# Substitutions at a nanobody interface with a CBS domain-containing protein

The target is a CBS domain-containing protein from Chitinophagaceae, possibly represented here by a single domain. Its binding site consists mainly of strands and loops.

Target sequence: MVVCIFHDHGSRYVGKIYNDQWMMERGFLDVKTFRDIVNGRANQKLVTVTPGHIVSEAVELMKKHDIEQIPVMQDNELVGSLSESGLFQKIFSNPEIKNAKVSSVIEHAYPVVDFVTPVEKIGNLINKENGAVLAKDEKGEYHIVTKYDVIQSLAK

Starting nanobody (VHH) sequence: QVQLQESGGGLVMTGGSLRLSCAVSGRTFSIKFVAWFRQAPGKEREFVSGMYPKYDVSYSADSVKDRFTISRDKTKNTVYLQMNSLKPEDTAVYYCAAMEEKSPYSQLSPEAYDYWGQGTQVTVSS

This is the structural model for those sequences.
């Protein structure tokens, strides 16, 4: 017996009427997740800094790896974030900040989700206030999904 | 199983200072992050300052970061908000909030927090 399953994910924007979690649990809706975003790009090691790093070191890492968001970690726990835009404003206003510790310019920590988290929920989290979200894999390694990654996922 | 009690609010003149206290009791070892929020009449509750007590890592909203400092007393399970150079726009009810584990919500969002105090009024007069 063949059961026709509706897979048109794009039609859900208007009708957040459906319970997406309920549909996914029963196999009626094939949605992209955090895992799908990570699997769809080249393997990358997460670049991080600690609160004790110097701001100029964080800037050099962002430049070297061509990234605009960097997690701040202490004892393998996420404790904050830095953004290129946030650092630019602070350094432009006071160039001596380049010699200060990351702890003096740290921003709030990103949300931490699981790998099965739907892209729609991730997009709601990083819509206005957060540049990224993290998730921990089965090996305990963190992965990052940025606003750009979400936009690219939804555009396809 | 965790209780938060704010104190230290009151009436102060513009340019004055106050220190708010948040006493944390109960299963305090489960708390990872403590923050202060505030809510002015007719506005939404907004993040002010927060810290990871284990690491002494803290951050504040841009609007207050040069004037407000969050800290803690390791021996009393108490978190403080030192508020200097107070302005009339700082008038609000100030709430202490605590988070046990990392949240799938933003730390700037009230939804990320498991426990809340009752609030303490701060009024800054001209």
């Amino acid at each position: 017996m063949v059961v026709c399953i509706f897979h048109d994910h794009g039609s859900r924007y208007v009708g957040k009427i459906y319970n997406d979690q309920w549909m996914m649990e029963r196999g009626f809706l094939d949605v992209k997740t955090f895992r799908d975003i990570v699997n769809g790009r080249a393997n990358q090691k997460l670049v991080t800094v600690t609160p004790g790093h110097i701001v100029s070191e964080a800037v050099e890492l962002m430049k070297k790896h061509d990234i605009e968001q960097i997690p701040v970690m202490q004892d393998n726990e996420l404790v904050g974030s830095l953004s290129e835009s946030g650092l630019f404003q602070k350094i432009f206003s006071n160039p001596e900040i380049k010699n200060a510790k990351v702890s003096s310019v740290i921003e709030h920590a990103y949300p931490v989700v699981d790998f099965v988290t739907p892209v729609e929920k991730i997009g709601n989290l990083i819509n206005k206030e957060n540049g990224a979200v993290l998730a921990k894999d089965e090996k305990g390694e963190y992965h990052i999904v940025t606003k750009y990654d979400v936009i690219q996922s939804l555009a396809k | 199983q965790v209780q938060l009690q704010e104190s230290g609010g009151g009436l102060v003149m513009t340019g004055g200072s106050l220190r708010l206290s948040c006493a944390v009791s109960g299963r305090t070892f489960s708390i990872k992050f403590v923050a202060w929020f505030r809510q002015a009449p007719g506005k939404e509750r907004e993040f002010v300052s927060g810290m990871y007590p284990k690491y002494d890592v803290s951050y504040s909203a841009d609007s207050v970061k040069d004037r407000f400092t969050i800290s803690r007393d390791k021996t009393k399970n108490t978190v403080y908000l030192q508020m200097n150079s107070l302005k009339p726009e700082d008038t609000a009810v100030y709430y202490c909030a605590a988070m046990e584990e990392k949240s799938p919500y933003s730390q700037l969002s009230p939804e990320a927090y498991d426990y809340w105090g009752q609030g303490t009024q701060v009024t800054v007069s001209s």

All structures and outcomes are computed rather than measured, so every effect on binding is a prediction. Numbering is sequential along each chain and follows no antibody scheme. Each candidate is built from and compared with the reference, the best design so far.

At the start, binder K32 in CDR1 forms a salt bridge with target E77. CDR2 lies against target Q74 to V79 and I106 to A109, while CDR3 reaches target L78, the loop from H108 to V112, and E129 and N130.

## The CDR2 tyrosines and nearby CDR3 positions

The candidate with Y to H at position 55 and S to T at position 58 is predicted to bind worse than the reference. Binder H55 keeps the hydrogen bond to target E77 and the packing against Q74, D75 and V79, but the smaller ring no longer packs against E77. Position 58 only grazes target I106 with either side chain. The two effects cannot be separated here.

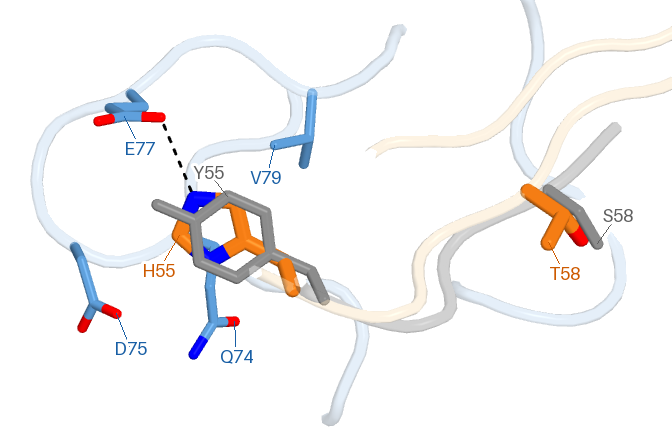
Y to H at position 55 and S to T at position 58 are shown with target Q74, D75, E77 and V79, with old side chains gray, new ones orange and target residues blue. Each close-up shows one of several predicted models, with close polar atoms joined by dashes; the text follows the consensus of the predictions, so the two can differ.

For Y to L at position 52, Y to N at position 55 and K to N at position 102, the computed outcome is strongly negative for binding. In the reference, both tyrosines rest on target V79, and binder K102 contacts target L78 and V112. The shorter replacements may cover too little of this nonpolar surface, but the candidate has no reliable pose to confirm that.

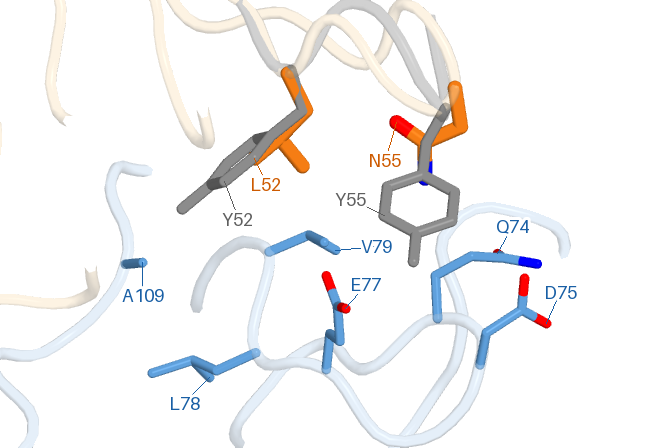
Y to N at position 55 and Y to L at position 52 are laid onto the reference pose near target Q74, E77, L78 and V79.

Combining Y to P at position 59, Y to K at position 105 and L to V at position 108 greatly weakens the predicted interaction. Binder Y59 originally lies along target I106, E107 and H108 and hydrogen bonds to the A109 backbone. Binder L108 packs against target H108 and E129, while binder Y105 just brushes target P111. Proline lacks tyrosine's aromatic ring and hydroxyl, a plausible cost, although the new contacts remain unresolved.

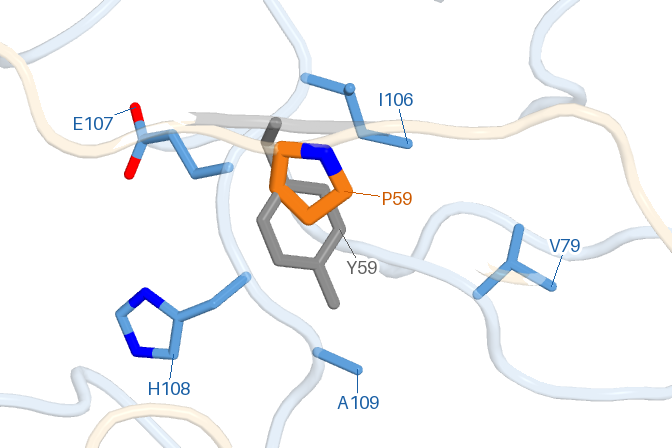
Y to P at position 59 is overlaid on the reference pose beside target V79 and I106 to A109.

The candidate with Y to K at position 59, P to I at position 104 and Y to L at position 105 is expected to bind far worse. It cannot be placed on the target with confidence. Lysine removes the flat ring lying on the target loop around H108. Binder P104 and Y105 make only glancing contacts, though the proline may help shape CDR3.

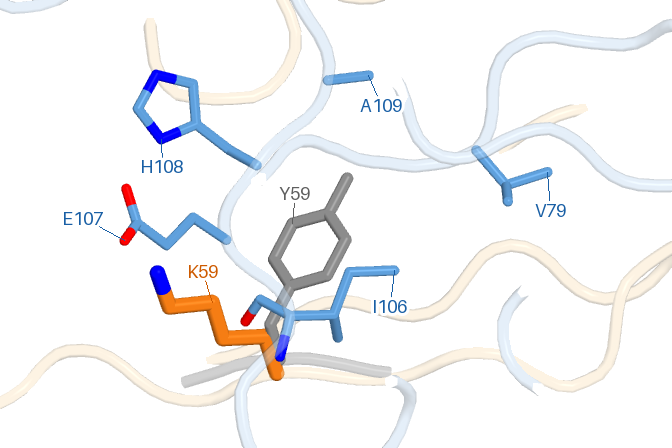
Y to K at position 59 is placed on the reference pose beside target I106, E107, H108 and A109.

With Y to S at position 59 and L to K at position 108, the computed result is strongly negative. Both original side chains pack against target H108. A small polar residue and a charged one probably cover that ring poorly, but no dependable pose emerges. The starting design remains the reference.

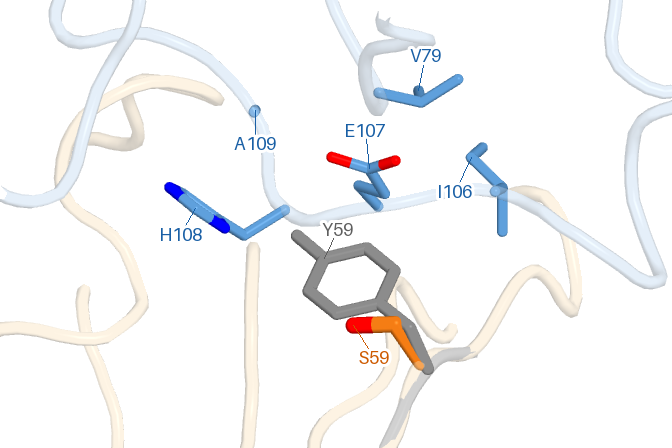
Y to S at position 59 is superimposed on the reference pose near target V79 and I106 to A109.

## CDR3 and the adjoining CDR2 surface

Together, Y to H at position 55, E to V at position 100 and K to Q at position 102 strengthen the predicted interaction. Binder H55 again keeps the hydrogen bond to target E77. Binder Q102 stays against target V112 but loses the lysine's packing and backbone hydrogen bond at target L78, and position 100 has no stable target contact before or after. These contacts do not explain the gain, and no single substitution can be credited. All three enter the reference.

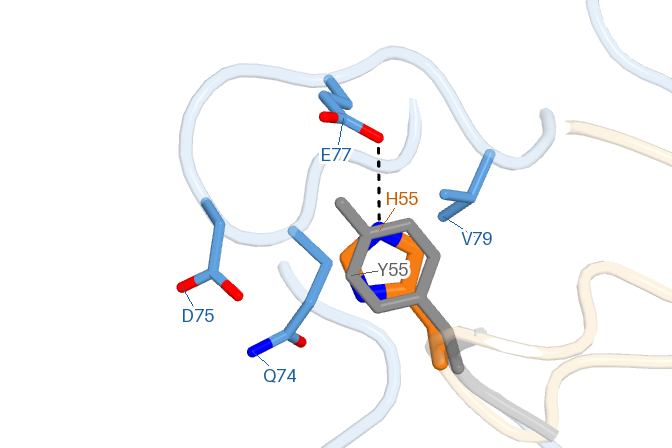
Y to H at position 55 is shown with target Q74, D75, E77 and V79.

The candidate with S to I at position 106 and L to G at position 108 is predicted to bind far worse. Binder I106 packs against target N130, which the serine only skims in this reference. Glycine, however, loses the leucine's contacts with target H108 and E129. That loss may outweigh the new packing, or isoleucine may suit this polar patch poorly.

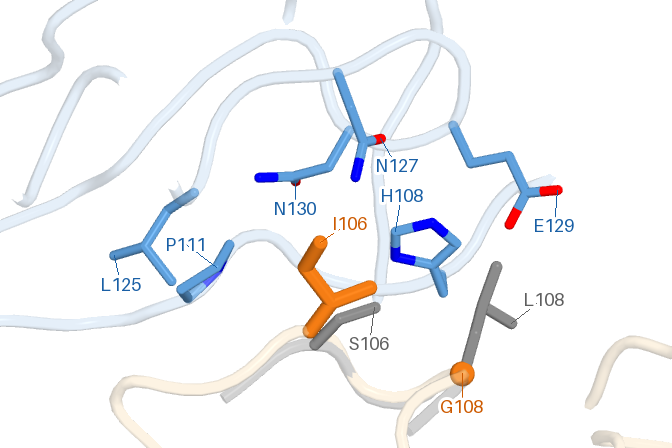
S to I at position 106 and L to G at position 108 appear with target H108, P111, E129 and N130.

For Y to N at position 52, S to V at position 58 and L to K at position 108, the modeled effect on binding is strongly negative. Polar residues replace binder Y52, which covers target V79, and binder L108, which covers target H108. Position 58 has little contact to lose. Poorer packing is a reasonable inference, though the candidate's pose is uncertain.

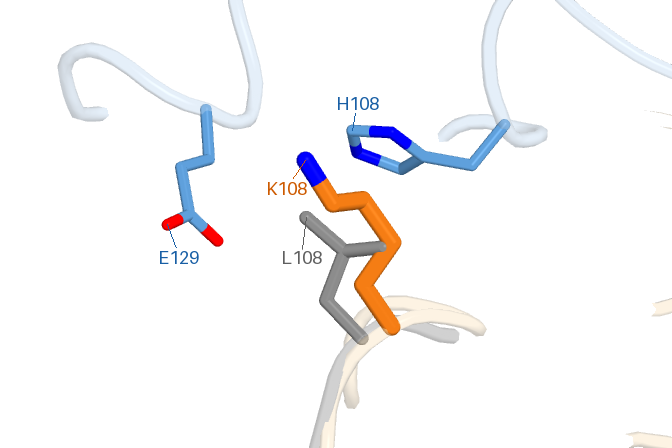
L to K at position 108 is shown beside target H108 and E129.

On its own, S to T at position 58 strengthens the predicted interaction. Threonine still only grazes target I106, but a hydrogen bond appears elsewhere, between binder Q102 and target Y142. The branched side chain favors extended backbones and may act indirectly by steadying CDR2. T58 is carried forward. The reference now contains both substitutions of the first candidate, which suggests that their effect depends on the surrounding sequence.

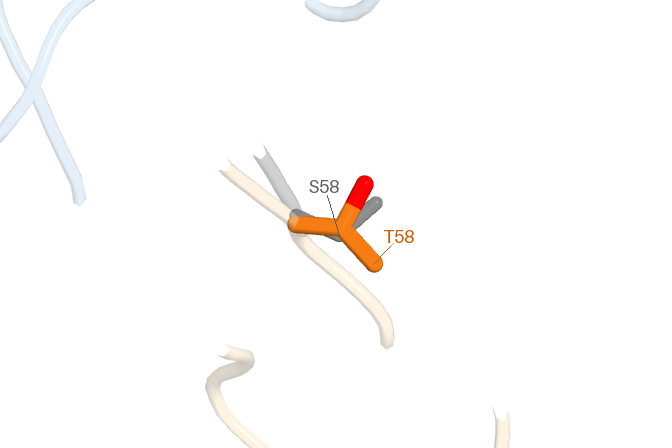
S to T at position 58 is shown with no target residue close enough to draw.

The candidate with S to F at position 103 and Q to F at position 107 is expected to bind far worse. In the reference, binder S103 pairs backbone to backbone with target V112, and binder Q107 hydrogen bonds to the backbone of target A109. Bulky rings may crowd these close approaches, but there is no trustworthy pose to inspect.

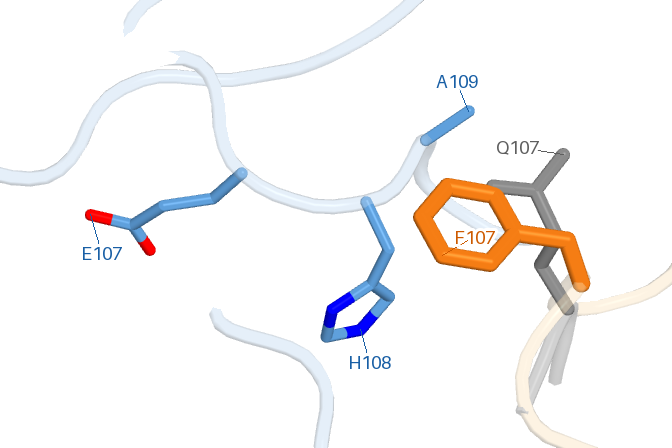
Q to F at position 107 is laid onto the reference pose near target E107, H108 and A109.

With Y to Q at position 59 and S to R at position 103, the computed outcome is strongly negative. Position 59 trades packing against target E107 and H108 for a hydrogen bond to the V79 backbone, and binder R103 loses the backbone pairing with target V112. The links from binder K32 to target E77 and from binder Q102 to target Y142 also disappear, suggesting a wider shift of the interface.

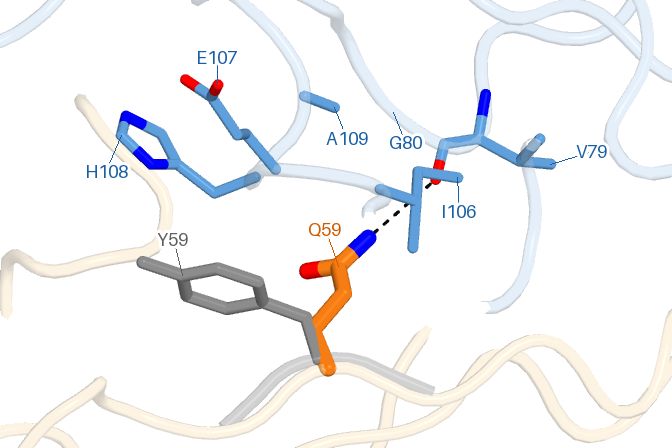
Y to Q at position 59 appears with target V79, G80 and I106 to A109.

## CDR1 and the polar contacts around the site

Substituting F to L at position 29 leaves the predicted interaction about the same. Neither residue makes a lasting contact with the target, which fits the result. The reference keeps F29.

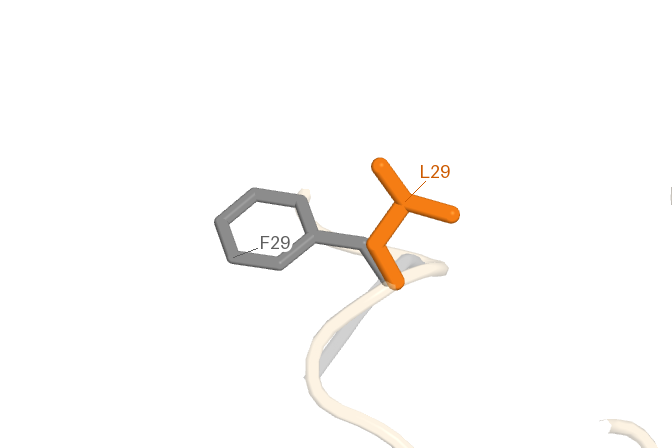
F to L at position 29 is shown without target residues, as none lies near enough.

The candidate with H to E at position 55, Y to V at position 105 and Q to G at position 107 is predicted to bind far worse. Its placement is unresolved, but glutamate would bring a negative charge near target D75 and E77, where repulsion is likely. Glycine may also forfeit the hydrogen bond to target A109, while position 105 has only a faint contact with target P111 at stake.

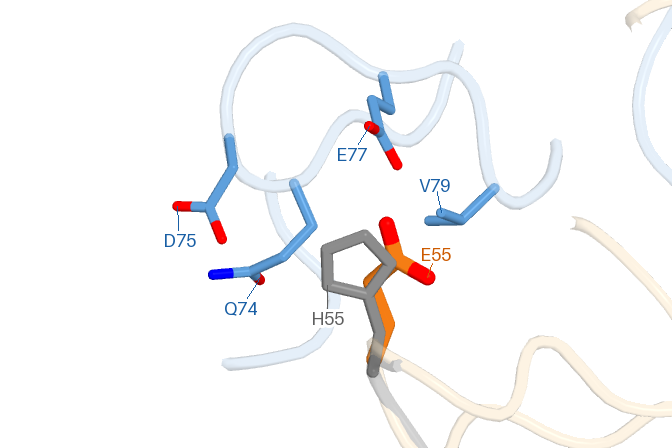
H to E at position 55 is overlaid on the reference pose with target Q74, D75, E77 and V79.

For F to L at position 29 with K to Y at position 32, the computed outcome is positive for binding. Position 32 exchanges its salt bridge with target E77 for a hydrogen bond to the L78 backbone. Binder Y52 gains a hydrogen bond to the backbone of target V79, and binder Q107 gains packing against target A109. Because L29 makes no stable contact and is neutral alone, Y32 probably drives the gain, perhaps by seating the binder better along the target strand. Both substitutions enter the reference.

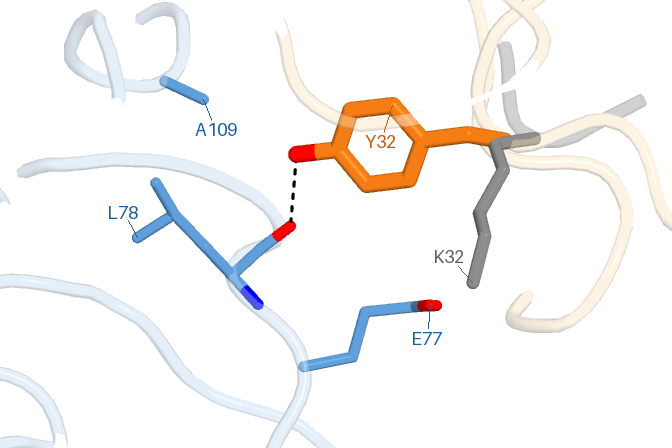
K to Y at position 32 is shown with target E77, L78 and A109.

Combining Y to H at position 52, T to R at position 58 and S to R at position 106 greatly weakens the predicted interaction. In the reference, binder Y52 bonds to the backbone of target V79, binder T58 skims target I106, and binder S106 hydrogen bonds to target E129 and N130. Histidine may fall short of that backbone and the arginines may be too large, although no reliable pose is available to check either idea.

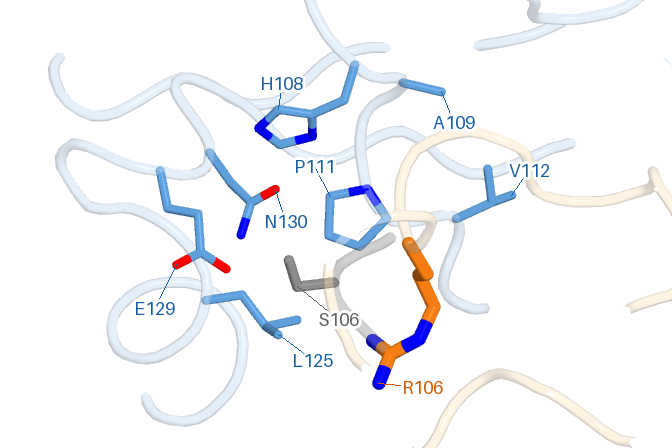
S to R at position 106 is placed on the reference pose near target P111, L125, E129 and N130.

## The complete interface

The best design carries F to L at position 29, K to Y at position 32, Y to H at position 55, S to T at position 58, E to V at position 100 and K to Q at position 102. It is predicted to bind far better than the starting design, with a confidently modeled interface.

Final sequence: QVQLQESGGGLVMTGGSLRLSCAVSGRTLSIYFVAWFRQAPGKEREFVSGMYPKHDVTYSADSVKDRFTISRDKTKNTVYLQMNSLKPEDTAVYYCAAMVEQSPYSQLSPEAYDYWGQGTQVTVSS

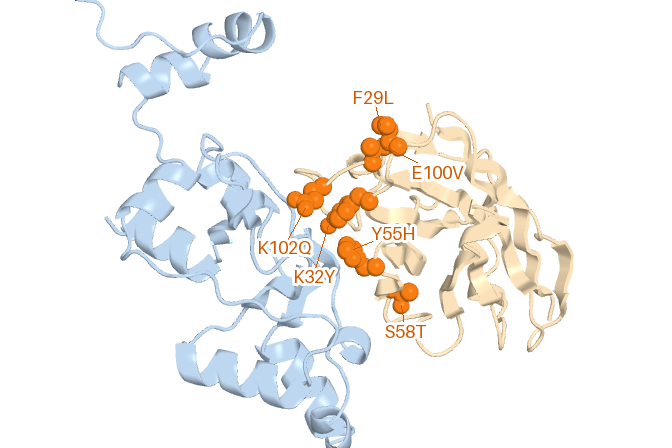
The final complex is shown with the target pale blue, the binder pale orange and the side chains that differ from the start as orange spheres.

Along target Q74 to V79, the predictions favor rings that can hydrogen bond: binder Y32 and Y52 reach the backbone, and binder H55 reaches target E77. Around target H108, they favor an aromatic ring at binder position 59 and leucine at 108. They also favor small residues at binder positions 103 and 106, facing target V112 and the E129 and N130 pair respectively, and glutamines at 102 and 107, bonding to target Y142 and A109. Binder T58 appears to help indirectly.

The predictions disfavor candidates that replace binder Y52, Y59 or L108, add bulk at 103 or 106, or put an acidic residue at 55. These cautions come from combined substitutions, so the cost at any single position remains an inference.